User: A proline lies amid a hydrophobic patch on my target, a CheW-like domain-containing protein from Oscillospiraceae.

Target: MENMTEMTTDAATLALGEDLVEVETDKYLIFLSGGIYYGVDTKYVKEMLTQWETSITWLPMLPPDIRGVMNLRGGIVPIVDFRLMTGCMPEDKFCTVILDMEGTQIGIMVDEVDQTIDIQKNHILPVPHQSDMTAQKMVTGMYSLPGGKKTLMVLDCTQLLYGHQ

Starting minibinder: SNYSLRQRVIFAIMVRLREILQEKLDNGDVGDDIDEDGRTNREVILEIFEEDRKIREDPEPTNGELTKLLSKFAHIIDRVQ

In silico complex, binder last:
């Protein structure tokens, strides 16, 4: 983590750093699930597991999107299949993303993890009311990926882990 | 107005674990182990079931309470297998 007059400086006049003052960005992990790109703030990503690293205790007779639990270094983590939860057919391959907020954890199975990008907070737009996505309750906004061809659905980790009233 | 995804997932898992443990209780298939407090597996399971009943009646269970209960279910399942 470098402190080279970039993200940690708020003063606009310090280094002719107009970008430093206006860059209120967060880093997002991009993942693919059901043909849709999602972004999750990396501050909530504890780790990413390959399919072979994902050691789930599979419980029979659960709802299909709920896969079971995993013992992650002594902690019991519930695992949900994000592809099935959003009404999609899962690919045979998957990755597991362990989300964590202050020790509250959940694992989500997704098709693929891509890369991380920086997103300016004010570039995240609200989701249209007429959206019929099954994941709509878990999404806080939308972001146009570079090149303008794809839309990233920004995941609401607070809703996933704590829920709203 | 709704539970979080994590809460829904944990409740679904605990319902299934309760069903598995109930079947083992009904069949007498819980073993004779006694923990460090002198409780049998049957006694531990019944305590977990009572805790489960109380948490389902709680309109706003904390994430810590849910995690602790889930861990208790997972632990006793390992002991009775």
């Amino acid at each position: 983590m470098e402190n080279m007059t970039e993200m940690t400086t708020d003063a606009a006049t310090l280094a002719l750093g107009e970008d430093l003052v206006e860059v209120e960005t967060d880093k997002y992990l991009i993942f693919l699930s059901g043909g849709i790109y999602y972004g999750v703030d990396t501050k909530y990503v504890k780790e990413m597991l390959t399919q072979w690293e994902t050691s789930i205790t599979w419980l029979p007779m659960l709802p299909p999107d709920i896969r079971g639990v995993m013992n992650l270094r002594g902690g019991i983590v519930p695992i949900v299949d994000f592809r099935l939860m959003t009404g999609c057919m899962p690919e045979d391959k998957f990755c597991t993303v362990i989300l964590d907020m202050e020790g509250t954890q959940i694992g989500i199975m997704v098709d693929e993890v891509d890369q991380t990008i920086d997103i300016q907070k004010n570039h995240i737009l609200p989701v249209p009311h007429q959206s019929d996505m099954t994941a709509q309750k878990m999404v806080t906004g939308m972001y146009s990926l570079p090149g303008g061809k794809k839309t990233l659905m920004v995941l609401d980790c607070t809703q996933l882990l704590y829920g709203h009233q | 107005s709704n539970y979080s995804l994590r809460q829904r997932v944990i409740f679904a898992i605990m319902v299934r674990l309760r069903e598995i443990l109930q079947e083992k209780l009904d069949n007498g298939d819980v073993g004779d182990d006694i923990d460090e407090d002198g409780r049998t597996n049957r006694e531990v399971i019944l305590e977990i079931f009572e805790e489960d009943r109380k948490i389902r009646e709680d309109p706003e269970p904390t994430n810590g309470e849910l995690t602790k209960l889930l861990s208790k279910f997972a632990h006793i399942i390992d002991r009775v297998q």

Reply: All structures and outcomes here are computed predictions, and real binding may differ. Mutated positions belong to the binder, their contact partners to the target. Each variant builds on the best design so far, the reference.

User: Gain, loss or no change from valine 9 to phenylalanine with asparagine 63 to glutamine? Val9, in helix 1, touches target Ile66 and Val80; Asn63, in helix 3, meets Thr104, Leu161 and Tyr162.

Reply: A large predicted loss. No reliable complex emerges. The ring may overfill valine's space, though either mutation could be responsible.

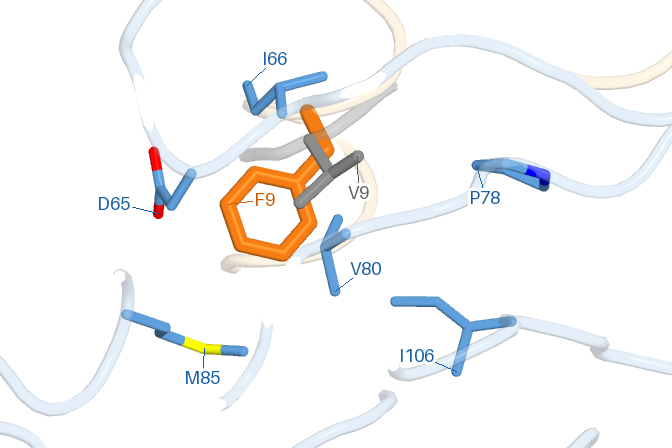
Valine 9 to phenylalanine near Ile66 and Val80, with the old side chain gray, the new orange and target residues blue. These views use one predicted model apiece and draw its polar contacts as dashes; only those that persist from model to model count as bonds in the text.

User: Is serine 4 to leucine worth it? This loop residue rests against target Tyr162.

Reply: Probably not; binding is predicted to fall. Leu4 meets Gln159 and Gly163 instead, perhaps poorer partners for a greasy side chain.

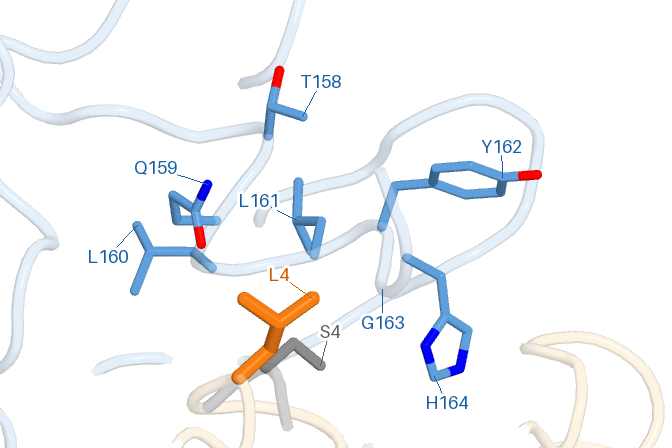
Serine 4 to leucine near target Gln159, Tyr162 and Gly163.

User: What should I expect from serine 4 to glutamine with glutamine 7 to methionine? Both original residues reach target Tyr162, Gln7 only faintly.

Reply: Much weaker predicted binding. Gln4 keeps Tyr162, but Met7 has no lasting partner. Binder Arg6 loses Leu160 and Leu161, and Ile10 loses the central proline, Pro78, suggesting helix 1 sits less snugly.

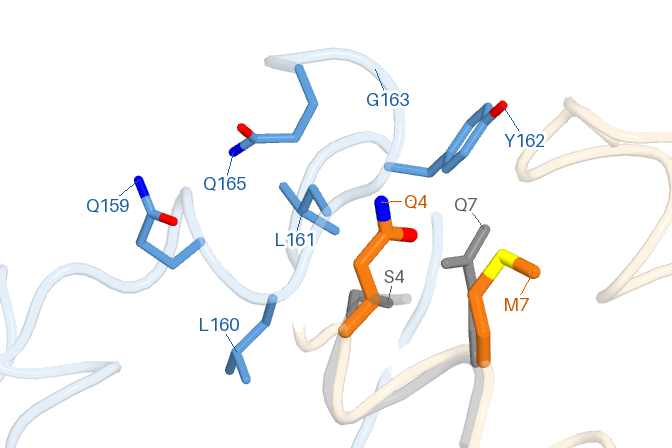
Serine 4 to glutamine and glutamine 7 to methionine near target Leu161 and Tyr162.

User: Where does leucine 5 to methionine with alanine 12 to leucine stand? In helix 1, Leu5 contacts target Met85, Ile106 and Leu160; Ala12 grazes Leu62, Pro63 and Ile66.

Reply: Far behind the reference, with no dependable docking predicted. Leu12 may crowd the target's loop, but its effect cannot be separated from Met5's.

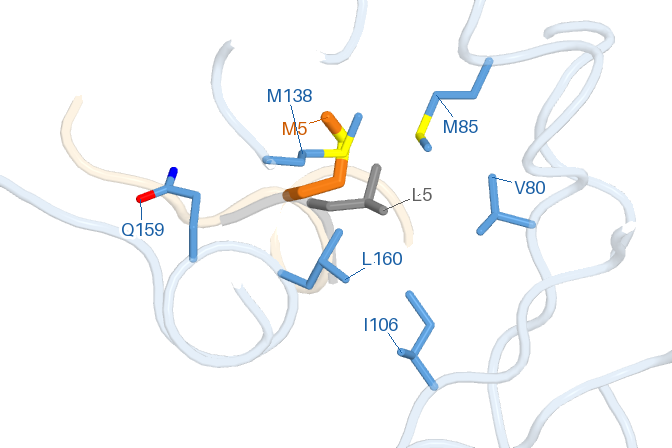
Leucine 5 to methionine, overlaid on the reference pose, near target Met85, Ile106 and Leu160.

User: How does arginine 8 to tryptophan stack up? Arg8, in helix 1, has no regular target partner.

Reply: Behind the reference in predicted binding. Trp8 finds no partner either, and binder Ile13 loses Pro78, so the cost may be indirect.

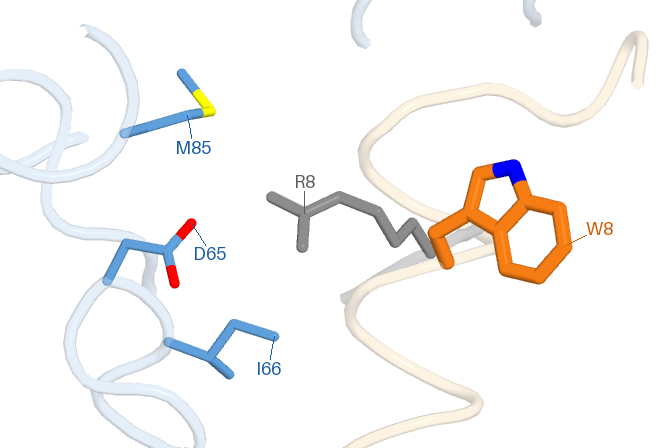
Arginine 8 to tryptophan with target Asp65, Ile66 and Met85.

User: Gain or loss from valine 9 to tryptophan, where valine nestles against target Ile66 and Val80?

Reply: A large predicted loss, with no convincing bound arrangement. This lone mutation suggests position 9 lacks room for a big ring.

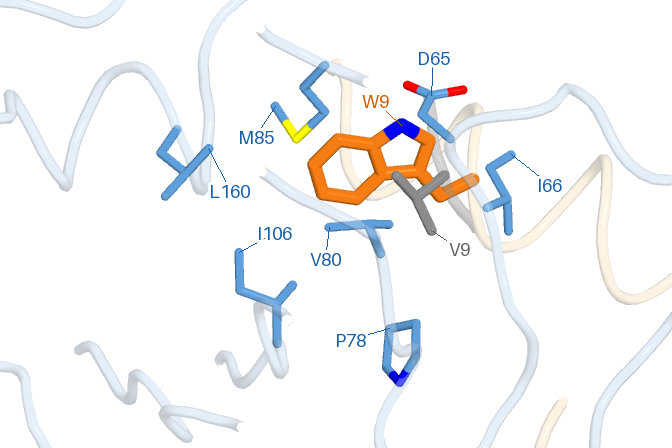
Valine 9 to tryptophan near target Ile66, Pro78 and Val80.

User: Is isoleucine 10 to threonine with isoleucine 13 to valine worthwhile? Both isoleucines touch target Pro78 from helix 1; Ile13 also meets Leu62, Ile66, Gly68 and Val69.

Reply: Probably not; predicted binding drops sharply. Thr10 only skims Pro78, while Val13 gains Leu59 but loses Ile66 and Pro78. Although binder Arg6 picks up the proline, the smaller side chains probably cover this patch poorly.

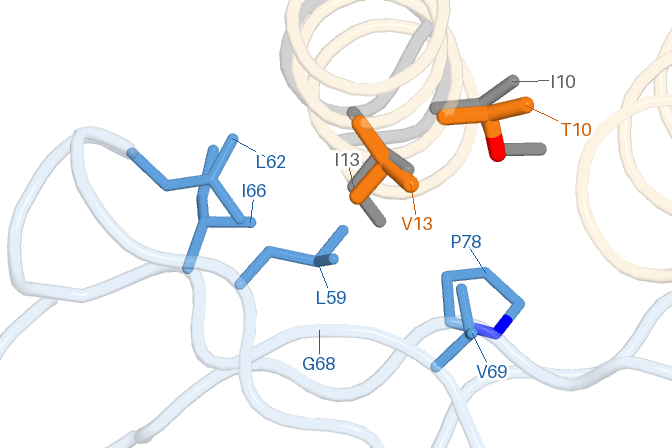
Isoleucine 10 to threonine and isoleucine 13 to valine near target Ile66, Val69 and Pro78.

User: What is the expected effect of valine 9 to leucine with leucine 17 to phenylalanine? Val9 touches target Ile66 and Val80; Leu17, further along helix 1, touches Leu59.

Reply: Binding is expected to diminish. Both keep their partners, Leu9 adds Pro78, and the binder's first residues hydrogen-bond to the target's tail. However, binder Leu5 loses Ile106, and Arg6 loses Leu160 and Leu161. The added bulk may displace the helix.

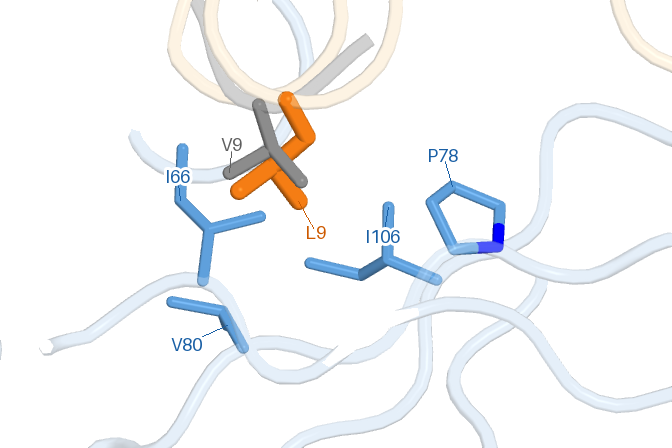
Valine 9 to leucine near target Ile66, Pro78 and Val80.

User: Where does valine 9 to tryptophan stand when paired with alanine 74 to leucine? Val9 meets target Ile66 and Val80; Ala74, in helix 3, meets Ile76.

Reply: Far behind the reference, without a trustworthy predicted complex. Trp9 does that alone, so this says little about Leu74.

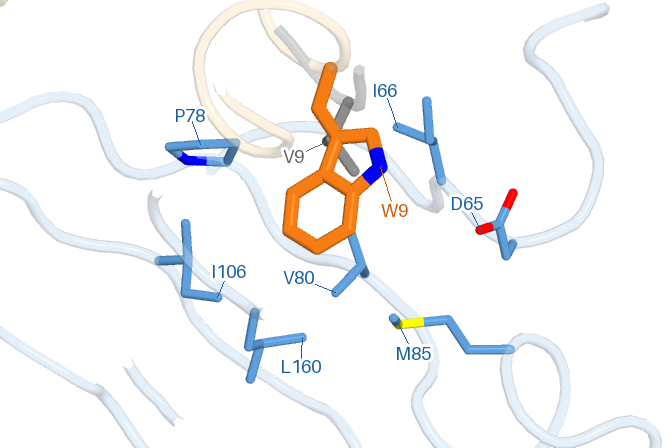
Valine 9 to tryptophan near target Ile66, Val80 and Ile106.

User: How does leucine 5 to tyrosine compare? Leu5 lies against target Met85, Ile106 and Leu160.

Reply: Far ahead in predicted binding, making it the new reference. Tyr5 keeps those partners, adds Val80 and Met138, and hydrogen-bonds to Asp65. Its ring probably fills the hydrophobic space better while its hydroxyl reaches the polar rim.

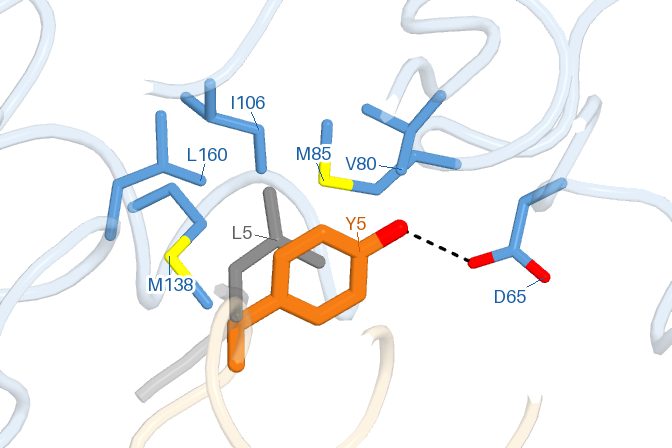
Leucine 5 to tyrosine near target Asp65, Val80, Met85 and Met138.

User: Gain, loss or no change from glycine 64 to alanine, a helix 3 position with no stable target contact?

Reply: No change is predicted. Alanine generally suits helices better, but it adds no contact here and is not kept.

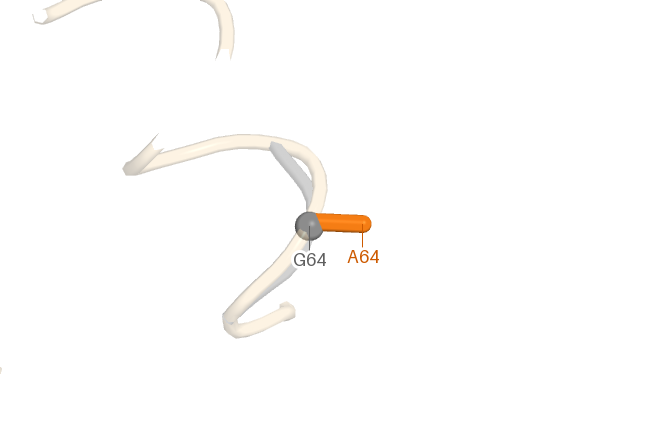
Glycine 64 to alanine, with no target residue close enough to draw.

User: Is asparagine 27 to arginine worth making? Asn27 sits in helix 1, off the interface.

Reply: Not for binding; no change is expected. Arg27 is apparently too distant for its charge to matter.

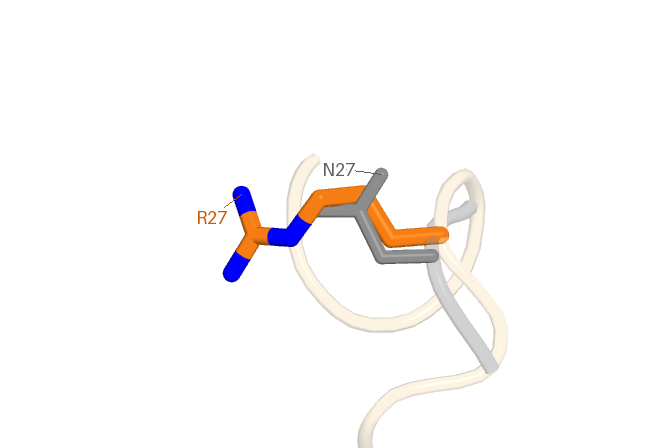
Asparagine 27 to arginine, with no target residue nearby.

User: What should threonine 67 to tryptophan with serine 71 to tyrosine do? Both original residues brush target Ile76 from helix 3.

Reply: They are expected to diminish binding greatly. Tyr71 leans on Ile76, while Trp67 contacts Pro78 and Thr104 and hydrogen-bonds to Gln105's backbone. Binder Arg6 loses its own bond to that backbone and bonds to Thr104 instead. The new bulk may compete with helix 1 for the same surface.

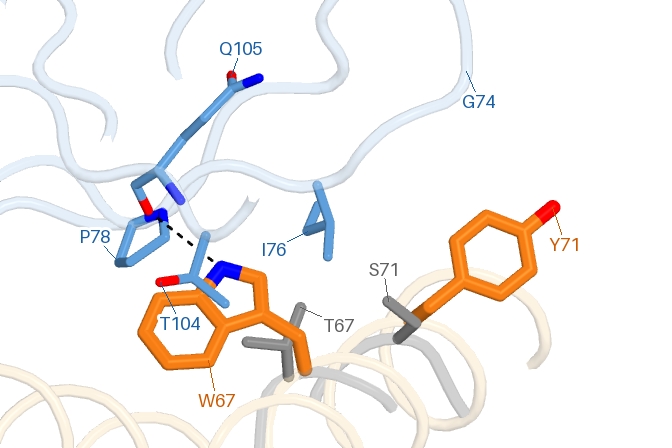
Threonine 67 to tryptophan and serine 71 to tyrosine near target Ile76, Pro78 and Gln105.

User: Where does arginine 6 to phenylalanine with isoleucine 10 to valine stand? Arg6 lies along target Thr104, Gln105, Ile106 and Leu161, hydrogen-bonding to the Gln105 and Leu160 backbones. Ile10 now only grazes Pro78.

Reply: Ahead in predicted binding, so both mutations join Tyr5 in the reference. Phe6 trades Gln105 for Pro78 and keeps the other partners; Val10 still grazes Pro78. Binder Ser4 gains Leu161, while Tyr5 loses Ile106. A ring plausibly suits this greasy surface better than a charge, but Val10 may contribute too.

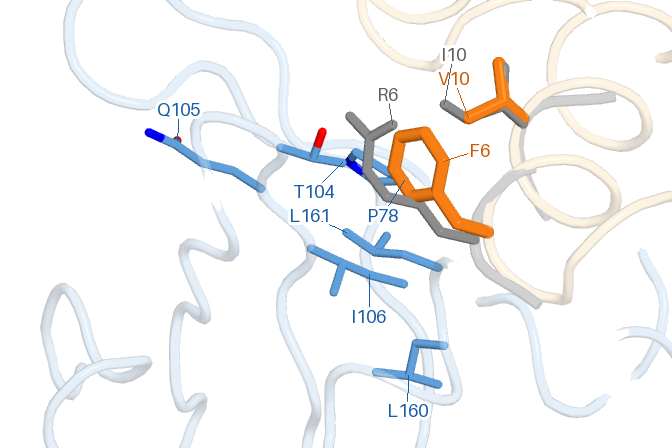
Arginine 6 to phenylalanine and isoleucine 10 to valine near target Pro78, Ile106 and Leu161.

User: How does tyrosine 5 to arginine with asparagine 63 to aspartate stack up? Tyr5 now bonds to target Asp65 and touches Val80, Met85, Thr134 and Leu160; Asn63 touches Thr104.

Reply: Roughly level in the predictions, so the reference stays. Arg5 keeps Met85 and hydrogen-bonds to the Leu160, Leu161 and Gly163 backbones, while Asp63 bonds to Thr104. Binder Phe6 loses Ile106 and moves its backbone bond to Leu161. New polar contacts may offset the lost packing.

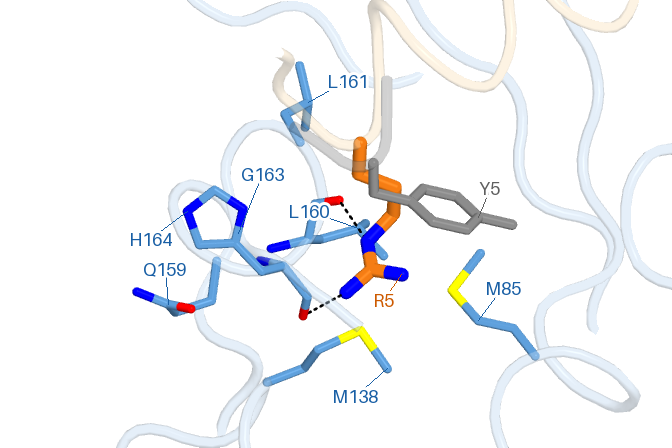
Tyrosine 5 to arginine near target Met85, Leu160 and Gly163.

User: Any gain or loss from isoleucine 34 to glutamate, in a loop clear of the target?

Reply: No predicted change, probably because Glu34 also stays off the interface.

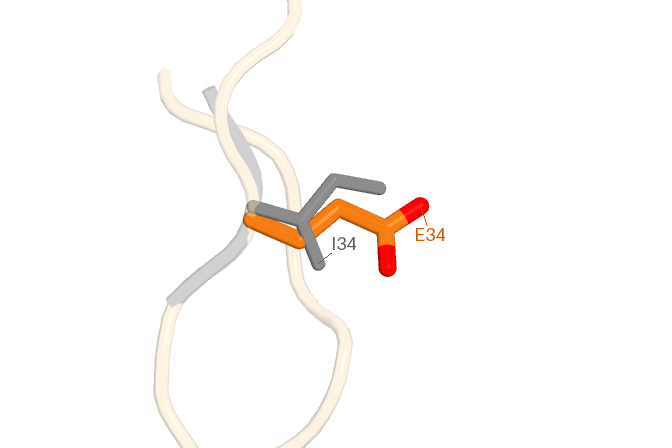
Isoleucine 34 to glutamate, with no target residue in range.

User: Is isoleucine 55 to leucine worth it? Ile55, in helix 2, has no persistent target contact.

Reply: Not for binding; no change is expected. Leu55 is chemically similar and likewise engages nothing on the target.

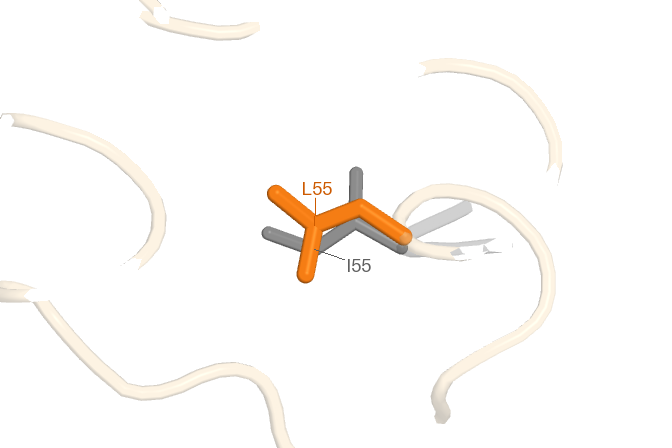
Isoleucine 55 to leucine, with no target residue near enough to show.

User: Which design comes out best overall?

Reply: The one carrying Tyr5, Phe6 and Val10, predicted to bind far better than the start: SNYSYFQRVVFAIMVRLREILQEKLDNGDVGDDIDEDGRTNREVILEIFEEDRKIREDPEPTNGELTKLLSKFAHIIDRVQ

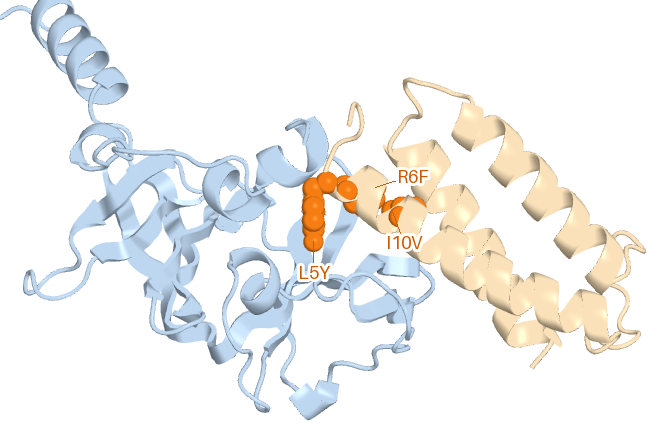
The final complex, target pale blue and binder pale orange, with side chains that differ from the start as orange spheres.

User: What does this target want from a binder?

Reply: The predictions favor a closely fitted hydrophobic face on helix 1. At position 5, tyrosine combines packing with a bond to target Asp65, though arginine paired with binder Asp63 does about as well. Phenylalanine at 6, alongside valine at 10, suits the surface around target Pro78 and Ile106.

They also favor keeping compact Val9 and the longer Ile13 against target Ile66, and a small serine at 4. Binder Arg16 bonds to the backbone of target Pro60, Leu17 covers Leu59, and helix 3 rests Leu70, Ser71 and Ala74 on target Ile76.

They argue against large rings at 9, tryptophan at 8, paired aromatics at 67 and 71, and shrinking 10 and 13 together. The mutations distant from the target leave predicted binding about the same.